# Fitting a nanobody to the strands and loops of YwiB

How does a binder cover greasy side chains on a beta sheet while also accommodating the charges and hydrogen-bonding groups around them? That is the problem posed by this site on YwiB, a beta-barrel protein from a Clostridiales bacterium. All the structures and binding effects we discuss are computed, not measured.

The target sequence: MRLVTMGTLTGENDTWKLRYEENQSDTKEKRRVTMTMDGGVVTMARDGSWGTNMVFRQGRRFETSYTTPFGSFGMGIFPTQVNYKVEDSGDGEIALRYQLDIQGQFTSVNDLKISFSPNNRA

Our starting nanobody: DVQLVESGGGLVQPGGSLRLSCAASGFTFSNAQMGWFRQAPGKEREFIGAINKRNNKSWYAYSEKGRFTISRDNSKNTLYLQMNSLRPEDTAVYYCAAEIFDFKFLIATTYWGQGTLVTVSS

Computed backbone of the complex, before any changes:
Amino acid sequence: MRLVTMGTLTGENDTWKLRYEENQSDTKEKRRVTMTMDGGVVTMARDGSWGTNMVFRQGRRFETSYTTPFGSFGMGIFPTQVNYKVEDSGDGEIALRYQLDIQGQFTSVNDLKISFSPNNRA
Amino acid sequence: DVQLVESGGGLVQPGGSLRLSCAASGFTFSNAQMGWFRQAPGKEREFIGAINKRNNKSWYAYSEKGRFTISRDNSKNTLYLQMNSLRPEDTAVYYCAAEIFDFKFLIATTYWGQGTLVTVSS
Repeated sequence: MRLVTMGTLTGENDTWKLRYEENQSDTKEKRRVTMTMDGGVVTMARDGSWGTNMVFRQGRRFETSYTTPFGSFGMGIFPTQVNYKVEDSGDGEIALRYQLDIQGQFTSVNDLKISFSPNNRA
Repeated sequence: DVQLVESGGGLVQPGGSLRLSCAASGFTFSNAQMGWFRQAPGKEREFIGAINKRNNKSWYAYSEKGRFTISRDNSKNTLYLQMNSLRPEDTAVYYCAAEIFDFKFLIATTYWGQGTLVTVSS
């Protein structure tokens, strides 16, 4: 599944923040997503009806939780690949590969790739 | 579209038993965690319990210990609630709910049924 949307990129000197909105076809909710890229670490924060903060450090498991009407559930993220590049032009890419567990049970291996480019080429 | 239709509600005497059913359609049933909620007149909707995708782990609100049993039949796309030792305070509208977690986008969505009335009265 691919999402194309408009966003903003801010930052400099290998510290970057990317903001955009998600609007999935299967849900009425819009969610703002903030991605940060700093020191080889990528973070993802999502707001909306429930929000999730994630930290992607290659080789280091991150534990968090999410809350729904059904309760609060533990979630573990083990990134095996955390790469990003932002060029002087503003073109860039984030590439994450991670293992996901829910309540301590392995669920999946996921790949997330975000590519971005300036809307205008001045 | 996701549809959840509860059935089996009605009038029952204190100390009696009742089995509720929830017929699910419009999604892959085995991909959802399923749960029961209830709402008594003038009160907020409260969580009763839920069961995982594989029908091998269930969890309940602390107050429902030992009286209620949740089960699911993935071949019939049906969720069940067995209620025993019913009391007048169990009088409420009972709701079926489905939680679907999209592992690629790390988003949980909850879908609700229309409810079935259970009245416990002599």

Numbering runs sequentially along each chain, without an antibody scheme. At the outset, several binder residues surround the target's loop at P69 and F70, while the binder's CDR3 reaches across the strands. Each mutant is built on the running best and compared with it.

## 1. G35->Q, F101->I, F105->I, T110->Y

Binder G35 grazes target F70, while binder F101 and T110 rest on target Y66 and P69, respectively. Binder F105 touches target M1 and makes a backbone hydrogen bond to target R46.

The calculation strongly disfavors this mutant and finds no reliable pose. Glutamine may crowd the target loop, but we cannot separate the four swaps.

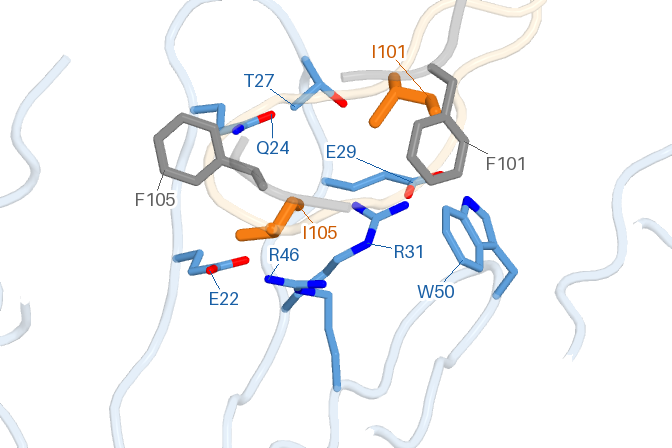
Binder F105->I and F101->I are overlaid on the earlier pose, with old side chains gray, new ones orange, and target residues, including R31, R46 and W50, blue. The close-ups each come from a single predicted structure, whose polar contacts are dashed; only those that persist from model to model count as bonds in the text.

## 2. A97->E, D102->V

In CDR3, A97 lies against target F70, and D102 has no steady partner.

Predicted affinity falls sharply, leaving no trustworthy pose. A likely cause is the cost of burying a carboxylate beside a phenyl ring.

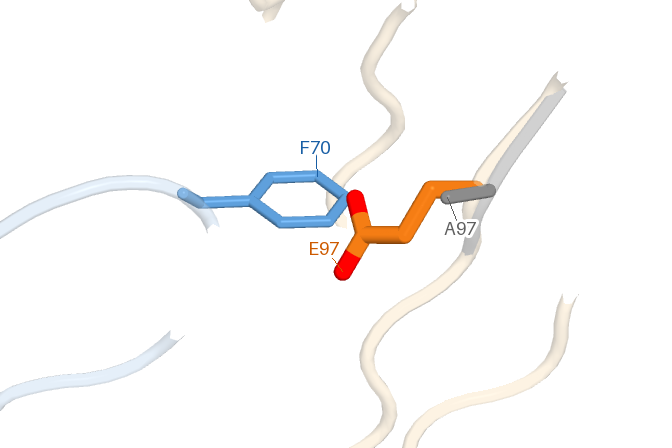
Binder A97->E is overlaid on the earlier pose beside target F70.

## 3. A97->F, F105->E

Again we change binder A97, next to target F70, now together with binder F105, which contacts target M1 and R46.

This pair is predicted to be very harmful, and no clear pose emerges. With both glutamate and phenylalanine appearing in poor mutants, position 97 may simply lack room, although neither was tried alone.

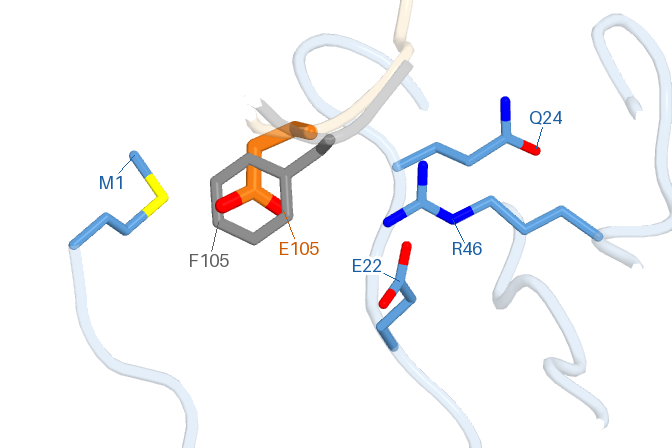
Binder F105->E is shown with target M1, E22, Q24 and R46.

## 4. F103->T, K104->V

Further along CDR3, F103 covers target L100, I102 and T107. Binder K104 only brushes target M1, Y98 and D111.

Predicted affinity rises, and both swaps enter the running best. Both new residues make backbone hydrogen bonds to target Y98, and the threonine also bonds to target N110 while still touching L100. Binder F101 gains target M75 and I102, and binder L106 gains target F56. Smaller, beta-branched residues suit an extended backbone, which may help CDR3 settle against the strands.

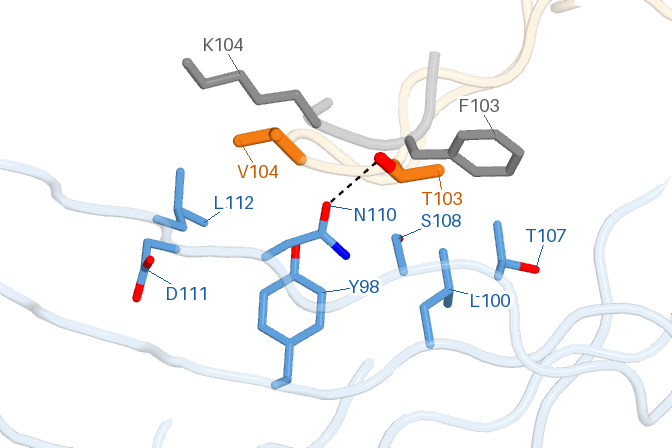
Binder F103->T and K104->V appear with target Y98, L100 and N110.

## 5. R54->H, E99->D

R54 in CDR2 skims target Q105. Binder E99 hydrogen-bonds to target T68 and lies against both T68 and F70.

The mutant is heavily disfavored by the calculation, with no dependable pose. The shorter aspartate may fill the space beside the target loop less well, though histidine could also contribute.

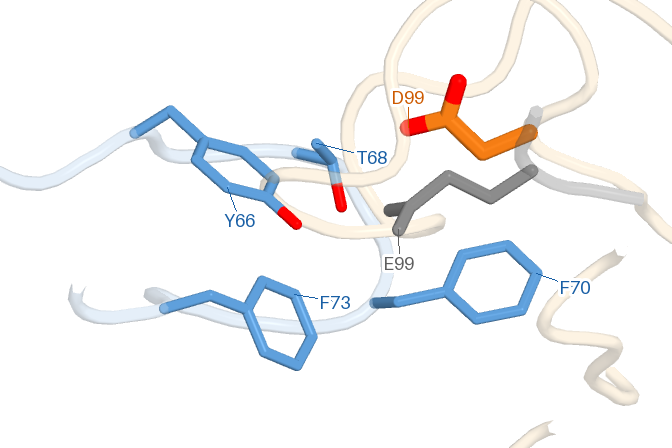
Binder E99->D is overlaid on the earlier pose near target T68, F70 and F73.

## 6. G35->A, R54->K, D102->E, L106->D

The first three binder residues make only glancing contact, with target F70, Q105 and M1, respectively. Binder L106 nestles among target M54, F56, Y98 and L100, with a backbone hydrogen bond to R46.

We see a steep fall in predicted affinity and no reliable pose. Aspartate is the natural suspect, since that hydrophobic patch offers a charge little to replace its water.

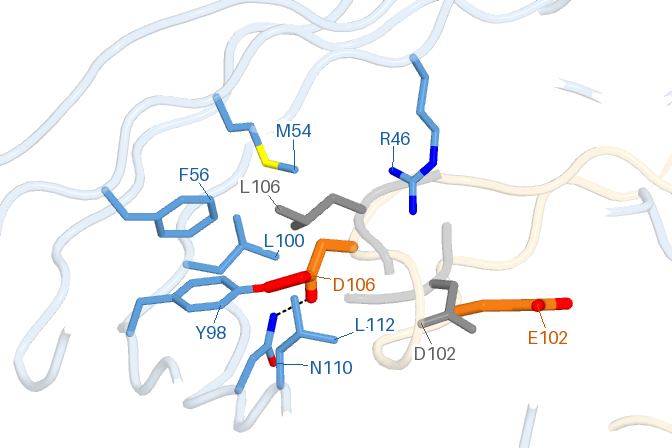
Binder L106->D and D102->E appear with target M54, F56, Y98 and L100.

## 7. Q33->N, T103->F, V104->A, F105->T

Q33 in CDR1 touches target F70. Binder T103 and V104 supply the bonds to target Y98 and N110, and binder F105 meets target M1, L112 and R46.

Together these swaps are predicted to be harmful. Contacts with target F70, M1 and R46 survive, and the restored phenylalanine makes a backbone bond to N110. However, both bonds to target Y98 vanish, and binder L106 loses target F56, suggesting that the closer fit along the strands has come undone.

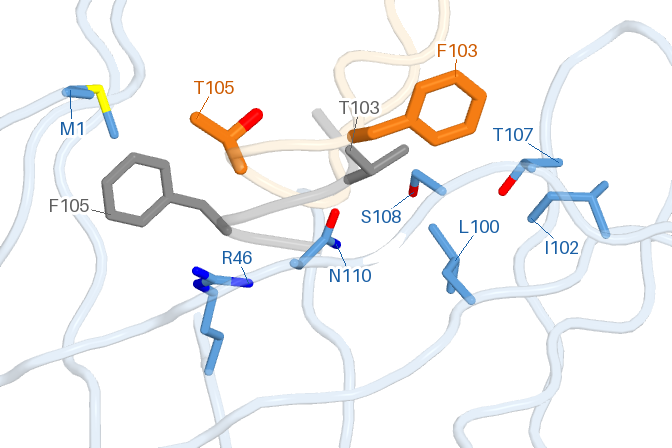
Binder T103->F and F105->T are shown with target R46, L100, T107 and N110.

## 8. E99->Q, F101->V

Binder E99 contacts target T68 and F70, while binder F101 spans target Y66, M75 and I102.

Predicted affinity falls. Glutamine preserves the glutamate's contacts, but valine finds no steady partner, and binder T103 loses its bond to target N110. The missing aromatic ring is the likelier cause.

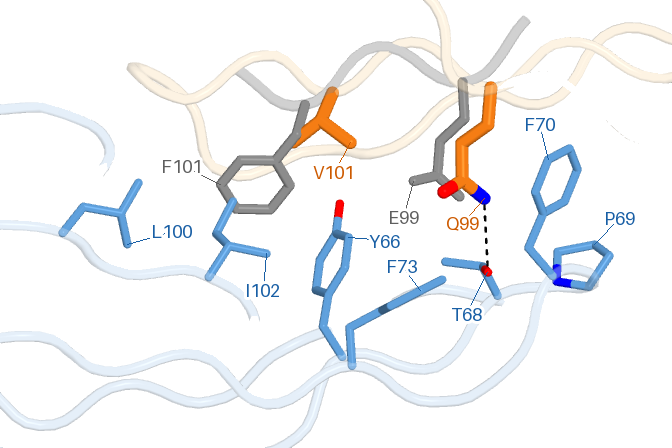
Binder E99->Q and F101->V appear with target Y66, T68, F70 and I102.

## 9. E99->D, F101->W, F105->Y, L106->I

These four CDR3 residues touch, among others, target T68, Y66, M1 and F56, respectively.

The calculation disfavors the combination. Aspartate keeps its bond to target T68, tryptophan bonds to target Y98, tyrosine bonds to the target backbone at N23, and isoleucine occupies the hydrophobic patch. Yet binder W59, T103 and residue 106 lose hydrogen bonds involving backbone atoms. The new contacts may come at the expense of main-chain fit.

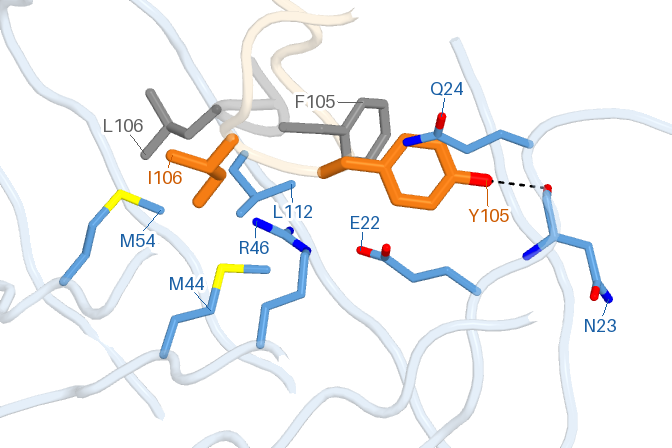
Binder L106->I and F105->Y are shown with target N23, M44, R46 and M54.

## 10. F105->L, I107->Y

Binder F105 leans on target M1 and L112, and binder I107 on target R31 and R46.

This mutant is favored by the calculation and becomes the running best. Leucine retains only the backbone bond to target R46, while tyrosine adds target Q24 to the isoleucine's partners. Binder T103 gains a backbone bond to target N110, though binder L106 loses its own to R46. A broad ring plausibly suits these long polar side chains, but either swap could be responsible.

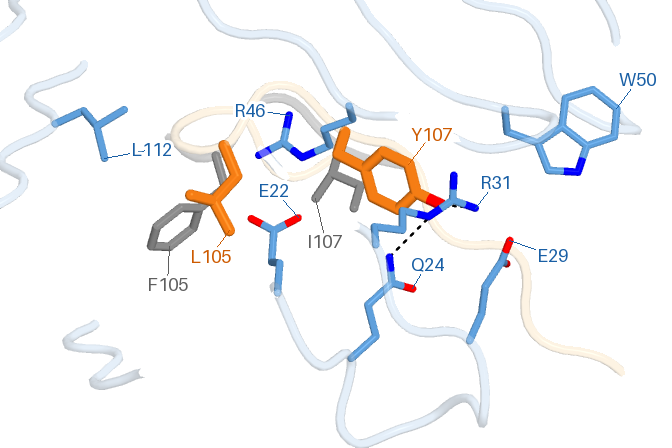
Binder I107->Y and F105->L appear with target Q24, R31 and R46.

## 11. A98->L, F101->L, Y107->E, Y111->H

Binder A98 grazes target F70, and binder Y111 hydrogen-bonds to target D26. The binder's F101 covers target Y66, M75 and I102, and its Y107 covers target Q24, R31 and R46.

Predicted affinity drops a long way. Glutamate forms a salt bridge with target R31 and bonds to S25, but binder L101 keeps only target I102, and histidine scarcely reaches D26. Binder W59 and T103 also lose hydrogen bonds. The new polar contacts apparently cannot repay these losses.

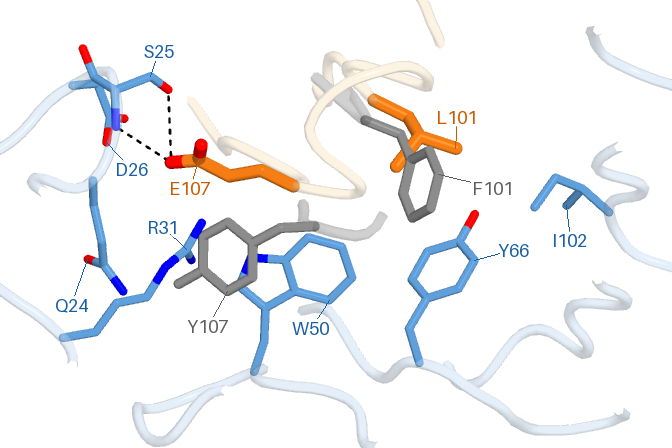
Binder Y107->E and F101->L are shown with target S25, R31, Y66 and I102.

## 12. Q33->Y, N56->D

Binder Q33 rests on target F70, whereas N56 in CDR2 has no lasting contact.

The pair is predicted to be harmful. Tyrosine reaches target F70 and F73, aspartate stays unengaged, and binder E99 loses its bond to target T68. Perhaps that leaves the glutamate poorly satisfied, but the contacts do not settle the cause.

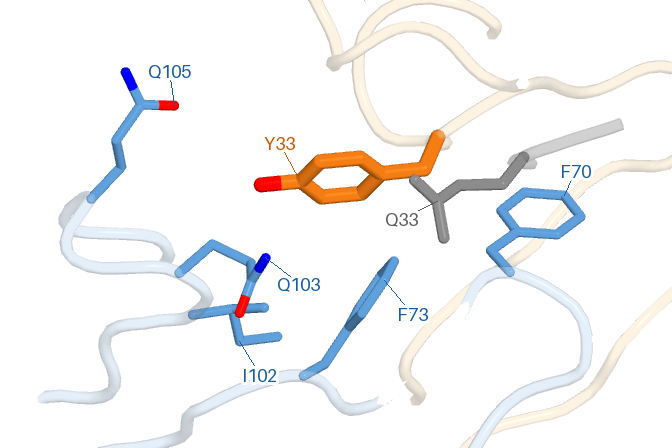
Binder Q33->Y appears with target F70, F73 and I102.

## 13. F101->R, Y111->F

We return to binder F101, against target Y66, M75 and I102, and binder Y111, bonded to target D26.

Here the calculation strongly disfavors the mutant. Arginine bonds to target Y66 and touches W50, but abandons M75 and I102. Phenylalanine touches target D26 and T27 without a hydrogen bond. Both the lost hydrophobic cover and the missing hydroxyl may matter.

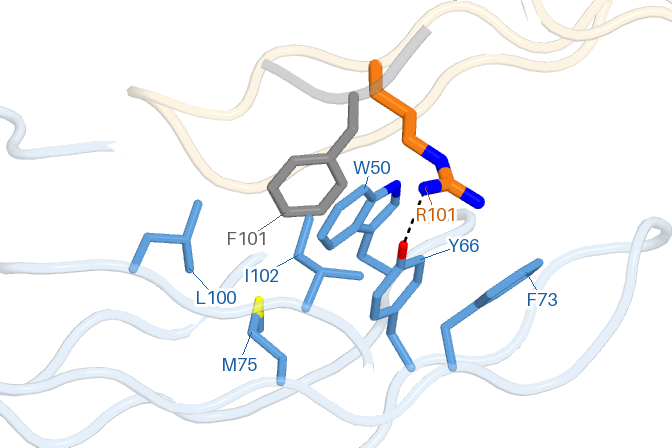
Binder F101->R is shown with target W50, Y66, M75 and I102.

## 14. R54->A, E99->D, L105->W, L106->Y

Binder R54 brushes target Q105, while binder E99 and L105 bond to target T68 and R46, respectively. Binder L106 fills the patch around target F56.

A large fall in predicted affinity follows, with no credible pose. Tyrosine may be too bulky for that patch, though we have no contacts to confirm it.

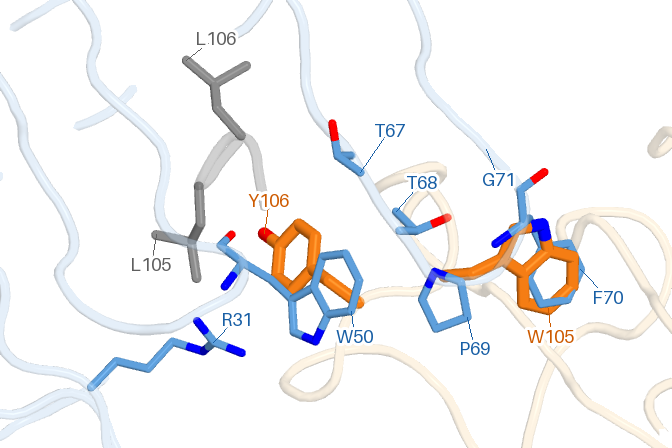
Binder L106->Y and L105->W are overlaid on the earlier pose, with target R31, W50, T68 and F70.

## 15. N31->D, Q33->Y, E99->L, I100->R

Binder N31 and I100 have no steady partners. Binder Q33 and E99 both touch target F70, and the glutamate also bonds to target T68.

These swaps are predicted to be helpful, and all four carry forward. Tyrosine and leucine both meet target F70 and F73, with leucine also against T68. Arginine forms a salt bridge with target D26, while aspartate makes no steady contact. Binder F101 gains target F73, and binder A108 a backbone bond to target Y66. Tyrosine may suit a nonpolar neighbor better than the glutamate it had in mutant 12, but no swap is isolated here.

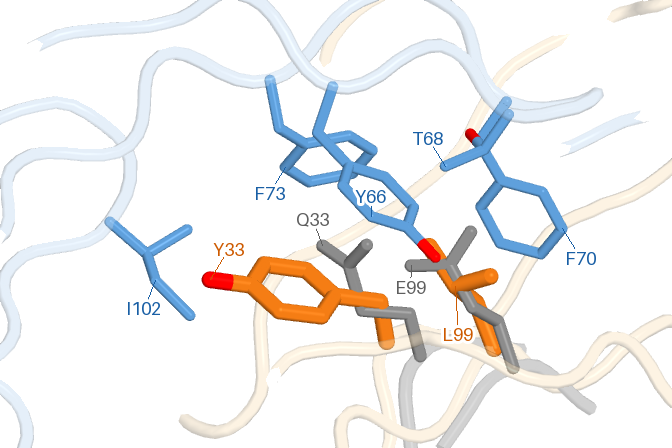
Binder E99->L and Q33->Y appear with target T68, F70 and F73.

## What this target wants

Mutant 15 is our overall best. It combines the swaps of mutants 4, 10 and 15, and is strongly favored over the start, with moderate confidence in its predicted interface.

Its sequence: DVQLVESGGGLVQPGGSLRLSCAASGFTFSDAYMGWFRQAPGKEREFIGAINKRNNKSWYAYSEKGRFTISRDNSKNTLYLQMNSLRPEDTAVYYCAALRFDTVLLYATTYWGQGTLVTVSS

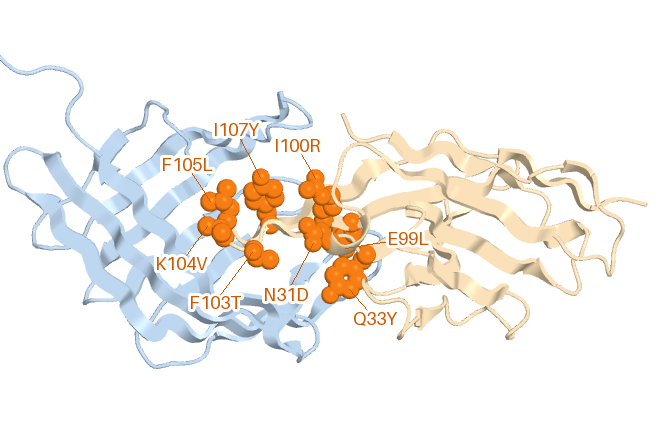
The final complex shows the target in pale blue, the binder in pale orange, and side chains that differ from the start as orange spheres.

The predictions favor a largely nonpolar enclosure for target P69, F70 and F73, built from binder Y33, F37, F47, W59, L99 and W112, with small alanines at 50 and 97.

Across the strands, they favor binder phenylalanine at 101 and leucine at 106 for hydrophobic cover, and compact, beta-branched residues at 103 and 104 for backbone bonds to target N110 and Y98. Among the polar groups, they favor binder Y107 against target Q24 and R46, and binder R100 and Y111 paired with target D26.

They argue against bulk at binder position 97, charge or altered shape at 101 and 106, and trading backbone hydrogen bonds for extra side-chain contacts. Because every mutant combines swaps, each of these preferences remains an inference.